# An antibody Fv against an endonuclease domain-containing protein

The target is an endonuclease domain-containing protein from Candidatus Binatus sp., possibly a single domain of it. All structures and binding effects described here are computed, and none has been tested experimentally.

Target: MPSSESSHETARKLRRQQTAAEQILWRHLRGRRICNAKFRRQFPIGPYFTDFCSIERRVIVELDGSQHADHSGDDEVRTSYLISRGYLVLRFWNDQVLKSADAVLAGIEKVLSLDSSES

Starting Fv: VH: QVQLVQSGGEVKKPGASVKVSCKASGYNIAFYGTSWVRQAPGQGLEWMGWIIPYNGITKYAQKVQGRVSMTIDTHTSTANMELRSLRSDDTAVYYCAKDWPKWDIRDGRYGMDVWGQGTTVTVSS VL: DVVMTQSPLSLPVTLGQPASISCRSSQSLLDSSGYNYLSWFQQRPGQSPRRLIYKASNRDSGVPDRFSGSGSGTDFTLKISRVEAEDVGVYYCMQDLDFPYTFGGGTKVEIK

A model of the two together, with the target as the first chain:
């Protein structure tokens, strides 16, 4: 069917964008570069593999491939589970990382700075 | 369908404490922040603080720092605010509000989009 | 703390005429994401506040299109193109860029 070939091309494009966004973000997170937080890639928590996880800071960073994807129910189950394990889950669109990495990094830094003060 | 329903009004004496509850329905309280805002009679809105259910992280306005405690019980979908050592100038209507997570910039919908009906607290001798 | 200054404090308006409310912040509300962290709220007599506008110019669902927000940085405006009787109340701007969140002093809109 012609539509299945078009679906495969769309999926390949989305994977390339996600891989590129992950590479950009990892370049900035690795080596304790943001607030001295240790991040790990593809870190397992229960049944889920998280994109980036700082165990000591209890922070997970997840990259999503589409602003209009209909995965809201799956995201809620995943996020609820990760929160139940004591994690804060930060979600960004892949194209936010590709187009505005500084804003994404500023958001991550702001969260990590919350742990170090006033609560 | 999204709703915040607050506990009933209270009359307190100076030096007492008050606890206002705020029950959320139509959304998962664990995914959001909750802000508390008060309004003295005839006055404007005053932000009191904000809480998320992550590690008990709170931010309090300086004016109430040390006298306020905010909690969330995700099991009962209830946010609570306790204000201690009440003074006459704590007389106000107290509101809870659903707040977007400050760090979730995918949507960028910050601000207090859904408010409770308000709880009147009167502090008089 | 970011200081939010509204003007006017009182705004009597003839039905059907436009109204304009100003809000100025003591520091820029524009962050590196390109968004202005400013919201407008309406409080009708005896009611809880209702959000009208978020991120300076985005109208909430169910808010009539006669309401519009504009501005960037430190200067913001809420406009009502044609005031209706139901628009009576107090209007507040609020910033949520930095803690503590702060409100303007309010603008009371009345029908004269």
């Amino acid at each position: 069917m012609p539509s299945s070939e078009s679906s495969h091309e769309t999926a390949r494009k989305l994977r390339r964008q996600q891989t590129a966004a992950e590479q950009i973000l990892w370049r900035h997170l690795r080596g304790r570069r943001i607030c001295n937080a240790k991040f790990r890639r593809q870190f397992p928590i229960g049944p889920y593999f998280t994109d980036f996880c700082s165990i000591e800071r209890r922070v997970i960073v997840e990259l999503d491939g589409s602003q209009h994807a209909d995965h809201s129910g799956d995201d809620e189950v995943r996020t609820s589970y990760l929160i139940s394990r004591g994690y804060l889950v930060l979600r960004f669109w892949n194209d936010q990382v590709l187009k505005s990495a500084d804003a994404v990094l500023a958001g991550i830094e702001k969260v990590l700075s919350l742990d170090s003060s006033e609560s | 369908q999204v709703q915040l329903v607050q506990s009933g009004g209270e009359v307190k004496k100076p030096g007492a404490s008050v606890k206002v509850s705020c029950k959320a329905s139509g959304y998962n309280i664990a995914f959001y922040g909750t802000s508390w805002v008060r309004q003295a009679p005839g006055q404007g809105l005053e932000w009191m603080g904000w809480i998320i259910p992550y590690n008990g992280i709170t931010k309090y306005a300086q004016k109430v720092q040390g006298r306020v405690s905010m909690t969330i019980d995700t099991h009962t979908s209830t946010a609570n605010m306790e204000l201690r050592s009440l003074r006459s100038d704590d007389t106000a209507v107290y509101y809870c509000a659903k707040d977007w997570p400050k760090w979730d910039i995918r949507d960028g919908r910050y601000g207090m989009d859904v408010w409770g009906q308000g709880t009147t607290v009167t502090v008089s001798s | 703390d970011v200081v939010m200054t509204q003007s006017p404090l009182s705004l009597p308006v003839t039905l059907g005429q436009p109204a304009s409310i100003s809000c100025r912040s003591s520091q820029s509300l524009l962050d590196s994401s390109g968004y202005n962290y400013l919201s407008w709220f309406q409080q009708r007599p005896g009611q809880s506040p209702r959000r009208l506008i978020y991120k300076a110019s985005n109208r909430d669902s169910g808010v009539p299109d006669r309401f519009s927000g504009s501005g960037s940085g430190t200067d913001f405006t809420l406009k009502i193109s044609r005031v209706e009787a139901e628009d009576v109340g107090v209007y507040y701007c609020m910033q949520d860029l930095d803690f503590p969140y702060t409100f303007g002093g309010g603008t009371k809109v009345e029908i004269k």

Numbering is sequential along each chain. In the starting design, heavy-chain Phe31 rests on the target helix spanning Glu76 to Ile83, and heavy-chain Tyr54 lies against target Arg58, Tyr87 and Leu88. CDR-H3 covers a target strand: heavy-chain Trp103 meets Leu88 and Leu90, Ile105 meets Phe92, and Arg106 lies along Arg91 to Trp93 while pairing with Asp64. Light-chain Leu97 makes a backbone hydrogen bond to target Lys110.

## Mutant 1: CDR-H2 and CDR-H3

With heavy-chain Lys59Arg/Ile105Tyr, predicted affinity rises sharply. Arg59 trades a salt bridge with target Glu118 for hydrogen bonds to Ser117 and the Leu114 backbone. Tyr105 keeps the contacts with target Phe92 and Gln96, touches Gly107 instead of Val104, and bonds backbone to backbone with Arg91, as heavy-chain Trp103 now does too. Heavy-chain Arg106 gains a salt bridge to target Asp75. Either mutation could be responsible, and both enter the working design.

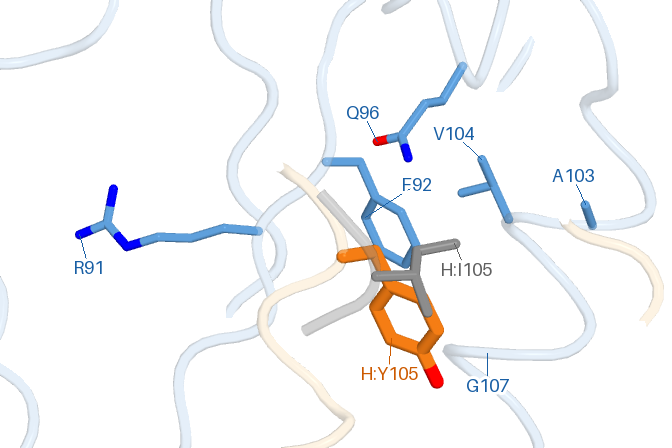
Heavy-chain Ile105Tyr near target Arg91, Phe92 and Gly107, with the old side chain gray, the new orange and target residues blue. These views use one predicted model apiece and draw its polar contacts as dashes; the description keeps to bonds found in a majority of the models.

## Mutant 2: CDR-H3 and CDR-L1

Heavy-chain Arg106Tyr with light-chain Ser32Asn is predicted to bind far worse and is dropped. Tyr106 retains only packing against target Arg91, while Asn32 remains marginal. Losing the salt bridges to target Asp64 and Asp75 is the likely cost.

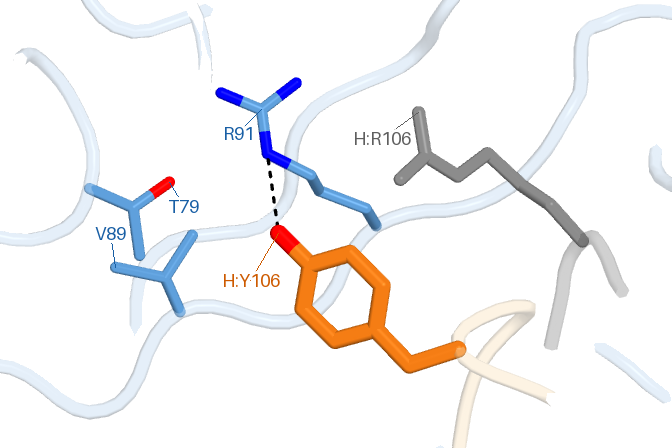
Heavy-chain Arg106Tyr near target Val89 and Arg91, with the old binder superimposed on the new pose.

## Mutant 3: CDR-H1 and CDR-H2

Heavy-chain Phe31Leu/Tyr54His/Asn55Arg is modelled as beneficial. The smaller Leu31 keeps target Glu76 and Thr79 but releases Ser80 and Ile83, and heavy-chain Asn28 now bonds to Ser80. His54 sits against target Tyr87 and Leu88, giving up tyrosine's bond to the Arg57 backbone. Arg55 turns a glancing contact with target Asp115 into a salt bridge, a plausible but unisolated source of the gain. All three are carried forward.

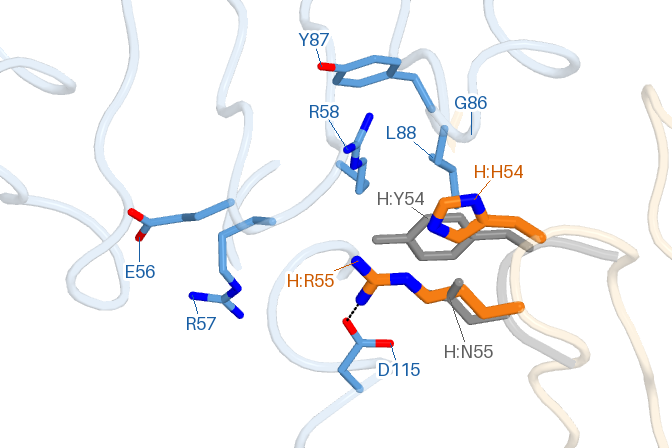
Heavy-chain Tyr54His/Asn55Arg with target Arg58, Tyr87, Leu88 and Asp115.

## Mutant 4: CDR-H2 and CDR-H3

Compared with the working design, heavy-chain Arg59Phe/Arg106His is expected to bind much more weakly. Phe59 holds no lasting contact where arginine bonded to target Leu114 and Ser117. His106 hydrogen-bonds to target Asp64, but, being shorter and mostly neutral, replaces neither salt bridge.

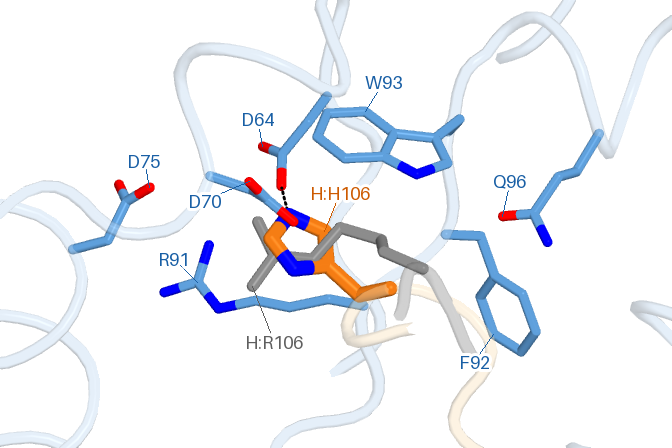
Heavy-chain Arg106His with target Asp64, Asp75, Arg91 and Trp93.

## Mutant 5: CDR-H3 and CDR-L1

For heavy-chain Arg106Leu with light-chain Ser33Ala, the computed change is a large decrease in binding. Ala33, like serine, only grazes target Ala103. Leu106 still lies along target Arg91, Phe92 and Trp93, suggesting that packing cannot substitute for arginine's charge and hydrogen bonds.

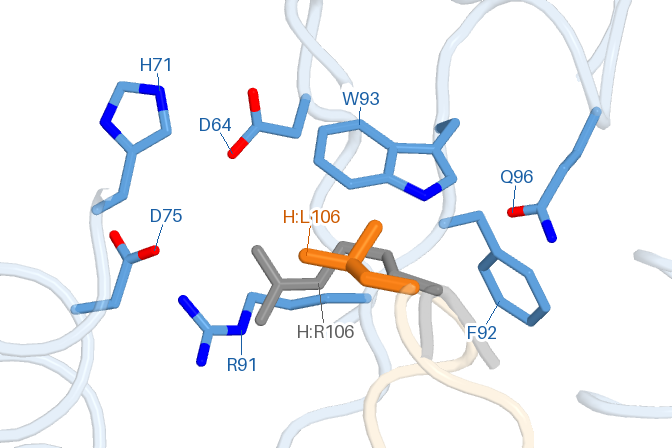
Heavy-chain Arg106Leu with target Asp64, Asp75 and Arg91 to Trp93.

## Mutant 6: CDR-H2 and CDR-L3

Heavy-chain Trp50Phe with light-chain Leu97Gln is predicted to bind less tightly than the working design. The smaller ring leaves target Leu114, and heavy-chain Arg59 loses its bond to that residue's backbone. Gln97 skims target Lys110 just as leucine did, so the loosened hold on Leu114 is the likelier cause.

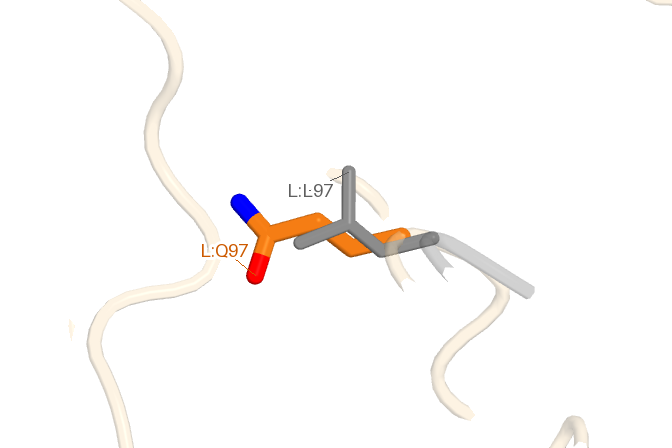
Light-chain Leu97Gln, with no target residue near enough to be drawn.

## Mutant 7: CDR-L1 and CDR-L3

With light-chain Ser33Met/Leu97Gln, predicted affinity rises. Where serine hardly reached target Ala103, the long, flexible methionine settles against Phe92, Gln96, Ala103 and Val104, probably covering a largely hydrophobic patch. Gln97 makes a backbone hydrogen bond to target Lys110. Their contributions cannot be separated, and both join the working design.

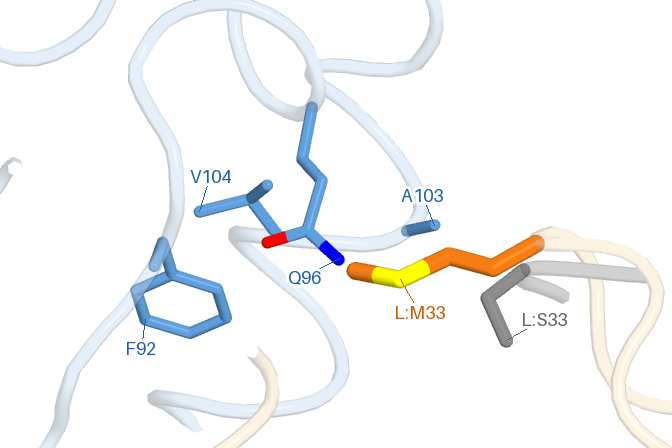
Light-chain Ser33Met with target Phe92, Gln96, Ala103 and Val104.

## Mutant 8: CDR-H2

Heavy-chain Ile57Arg/Arg59Ile is predicted to bind far worse and is discarded. Arg57 keeps isoleucine's packing on target Leu114, adds bonds to the Leu114 and Asp115 backbones, and pairs with Asp115. Ile59 exchanges a hydrogen bond to Leu114 for packing. These richer contacts do not explain the loss.

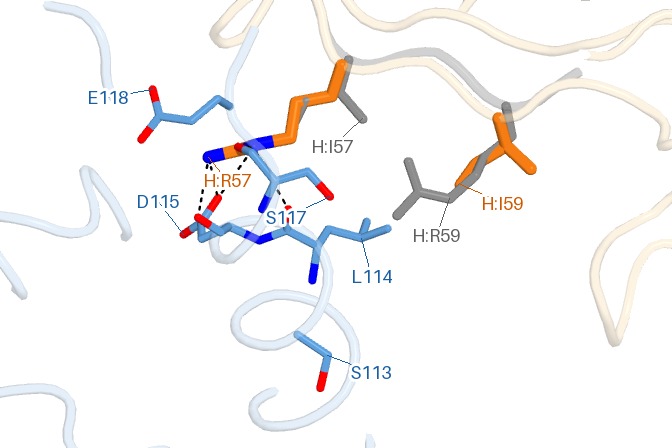
Heavy-chain Ile57Arg/Arg59Ile with target Leu114, Asp115 and Ser117.

## Mutant 9: CDR-H3 and CDR-L1

Heavy-chain Tyr105Gly with light-chain Tyr35Lys is modelled as detrimental. Glycine preserves the backbone bonds to target Arg91 and Gln96 but has no side chain to cover Phe92 and Gly107, which may account for the decline. Position 35 stays at the fringe of target Gln96.

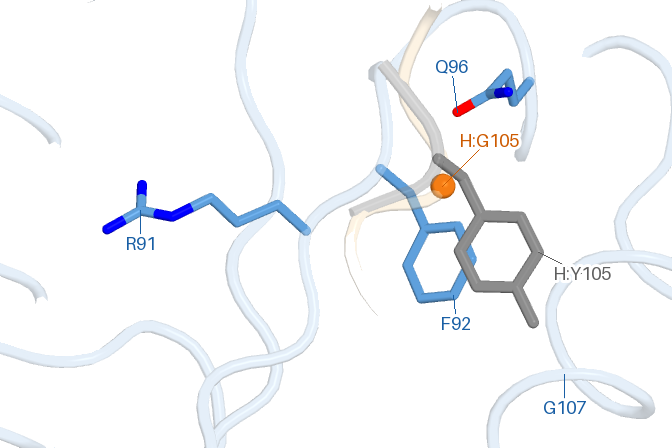
Heavy-chain Tyr105Gly with target Arg91, Phe92, Gln96 and Gly107.

## Mutant 10: CDR-H2 and CDR-H3

Against the working design, heavy-chain Ile52Leu/Arg55His/Arg106Tyr is expected to bind much more weakly. Leu52 gains packing on target Leu88, while His55 bonds to the Gly86 backbone and loses the Asp115 salt bridge. Tyr106 this time hydrogen-bonds to both target Asp64 and Asp75, hinting that neutral donors are poor replacements for a cation.

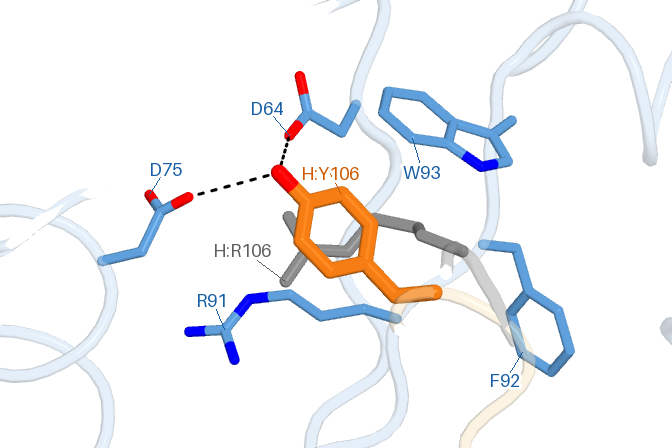
Heavy-chain Arg106Tyr with target Asp64, Asp75, Arg91 and Trp93.

## Mutant 11: CDR-H2

For heavy-chain His54Asn/Arg55Gln, computed binding decreases. Both amides find target backbone partners, Asn54 at Tyr87 and Gln55 at Arg58 and Gly86. These apparently fail to repay the loss of the histidine ring's packing and the Asp115 salt bridge.

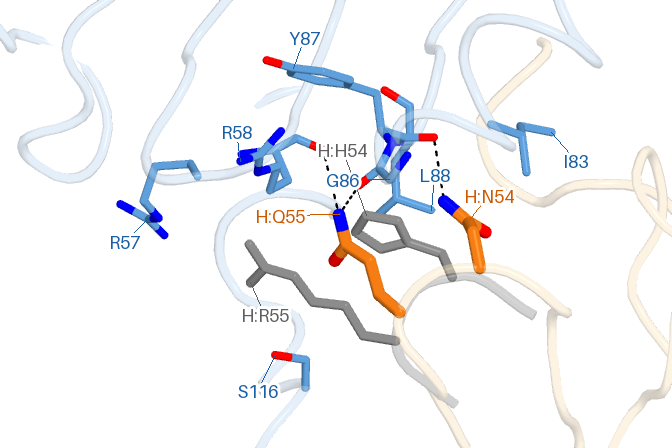
Heavy-chain His54Asn/Arg55Gln with target Arg58, Gly86, Tyr87 and Leu88.

## Mutant 12: CDR-H1 and CDR-H3

Heavy-chain Leu31Tyr/Tyr105Ile is expected to bind far less tightly than the working design. Tyr31 bonds to the target Glu76 backbone and reaches Ser80 and Ile83, while heavy-chain Asn28 loses Ser80. Ile105 keeps only target Phe92, shedding the backbone bonds to Arg91 and Gln96, and light-chain Met33 slips off Phe92. Both sites may contribute.

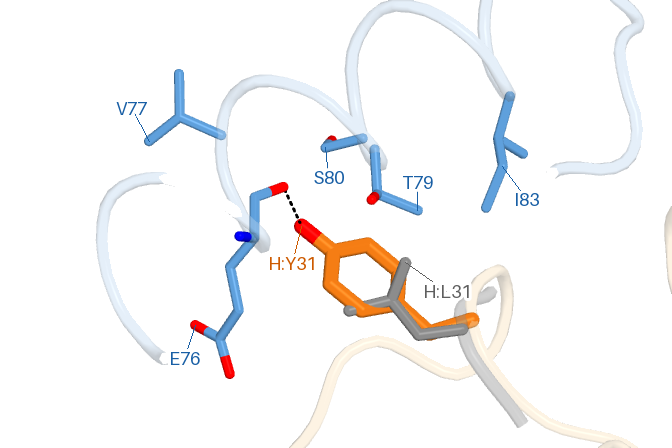
Heavy-chain Leu31Tyr with target Glu76, Thr79, Ser80 and Ile83.

## Mutant 13: CDR-H2 and CDR-L1

With heavy-chain Trp50Phe/Arg59Tyr and light-chain Tyr35Gly, predicted affinity falls steeply. Phe50 again leaves target Leu114, and Tyr59 merely brushes it. Gly35 loses a faint contact with target Gln96, and light-chain Met33 loses most of its packing, perhaps because Tyr35 supported its loop.

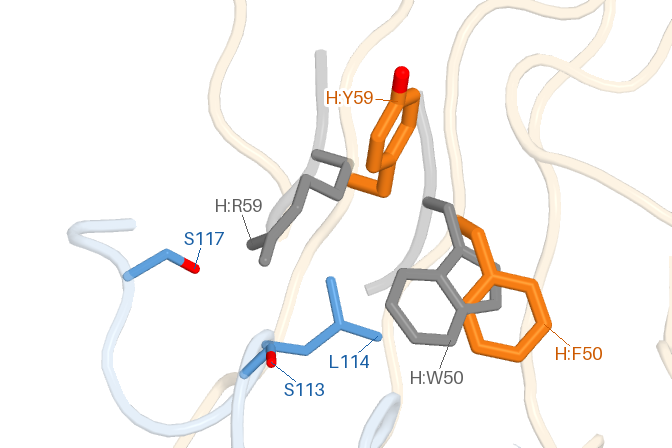
Heavy-chain Trp50Phe/Arg59Tyr with target Ser113, Leu114 and Ser117.

## Mutant 14: CDR-H3

Heavy-chain Tyr105Arg/Arg106Ala is predicted to bind far worse and is set aside. Arg105 takes over both salt bridges, to target Asp64 and Asp75, while Ala106 only grazes Gln96. Tyrosine's Gly107 contact and Gln96 bond disappear. Supplying the charge seems insufficient when one residue must stand in for two.

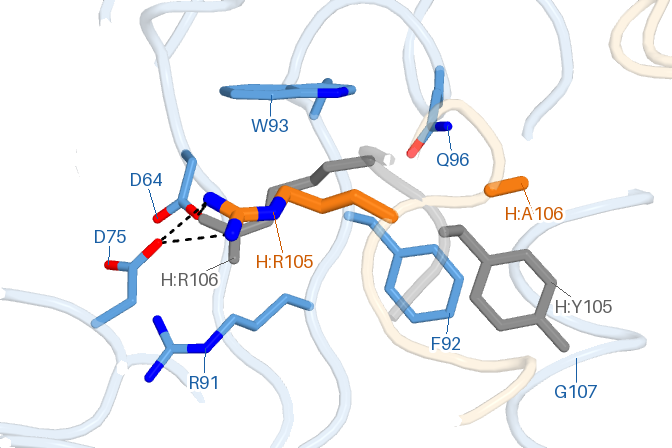
Heavy-chain Tyr105Arg/Arg106Ala with target Asp64, Asp75, Phe92 and Gln96.

## Mutant 15: CDR-H1, CDR-H3 and CDR-L1

Heavy-chain Asn28His/Tyr105Pro with light-chain Ser32Ala is modelled as strongly detrimental. His28 loses the bond to target Ser80, while Ala32 still touches Ala103. Pro105 retains only target Phe92. Proline lacks an amide hydrogen and constrains the loop, which may explain why both backbone bonds vanish.

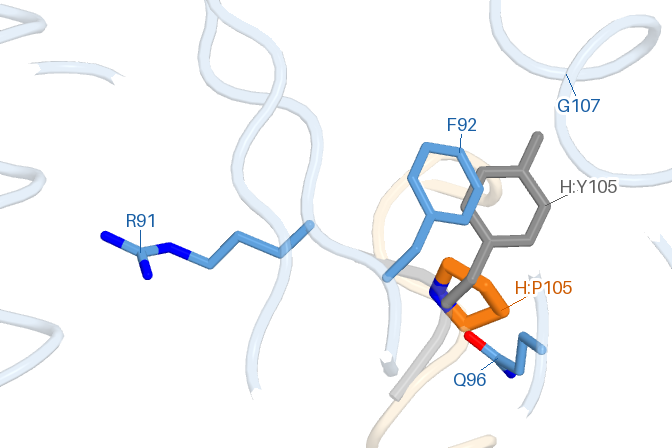
Heavy-chain Tyr105Pro with target Arg91, Phe92, Gln96 and Gly107.

## The final design and what the target wants

The best design is mutant 7, combining heavy-chain Phe31Leu/Tyr54His/Asn55Arg/Lys59Arg/Ile105Tyr with light-chain Ser33Met/Leu97Gln. It is predicted to bind far better than the starting Fv, with a confidently modelled interface.

Final Fv: VH: QVQLVQSGGEVKKPGASVKVSCKASGYNIALYGTSWVRQAPGQGLEWMGWIIPHRGITRYAQKVQGRVSMTIDTHTSTANMELRSLRSDDTAVYYCAKDWPKWDYRDGRYGMDVWGQGTTVTVSS VL: DVVMTQSPLSLPVTLGQPASISCRSSQSLLDSMGYNYLSWFQQRPGQSPRRLIYKASNRDSGVPDRFSGSGSGTDFTLKISRVEAEDVGVYYCMQDQDFPYTFGGGTKVEIK

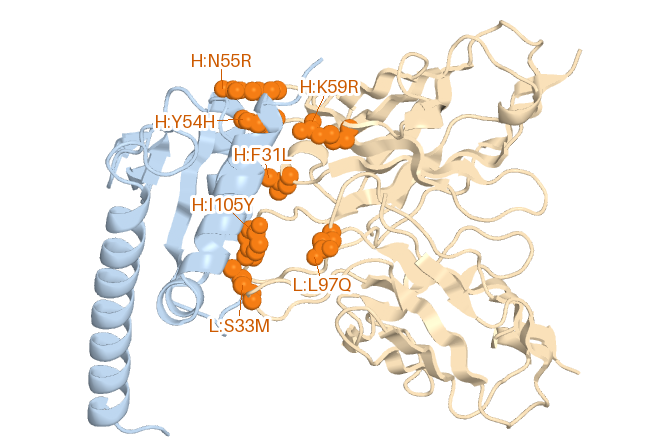
The final complex, with the target pale blue, the binder pale orange and the changed side chains as orange spheres.

Because every mutant combines changes, these preferences are inferences. The predictions favor a CDR-H3 whose backbone pairs with target Arg91, with tyrosine at heavy-chain 105 covering Phe92 and arginine at 106 engaging Asp64 and Asp75. Around target Leu114 and Asp115, they favor heavy-chain Trp50 and Ile57 for packing, Arg55 for a salt bridge and Arg59 for a backbone hydrogen bond. A long hydrophobic side chain at light-chain 33 appears to suit the patch around target Phe92 and Val104.

The models argue against neutral replacements for these three arginines, shifting an arginine to a nearby position, shrinking heavy-chain Trp50, and disturbing the backbone bonds at heavy-chain 105.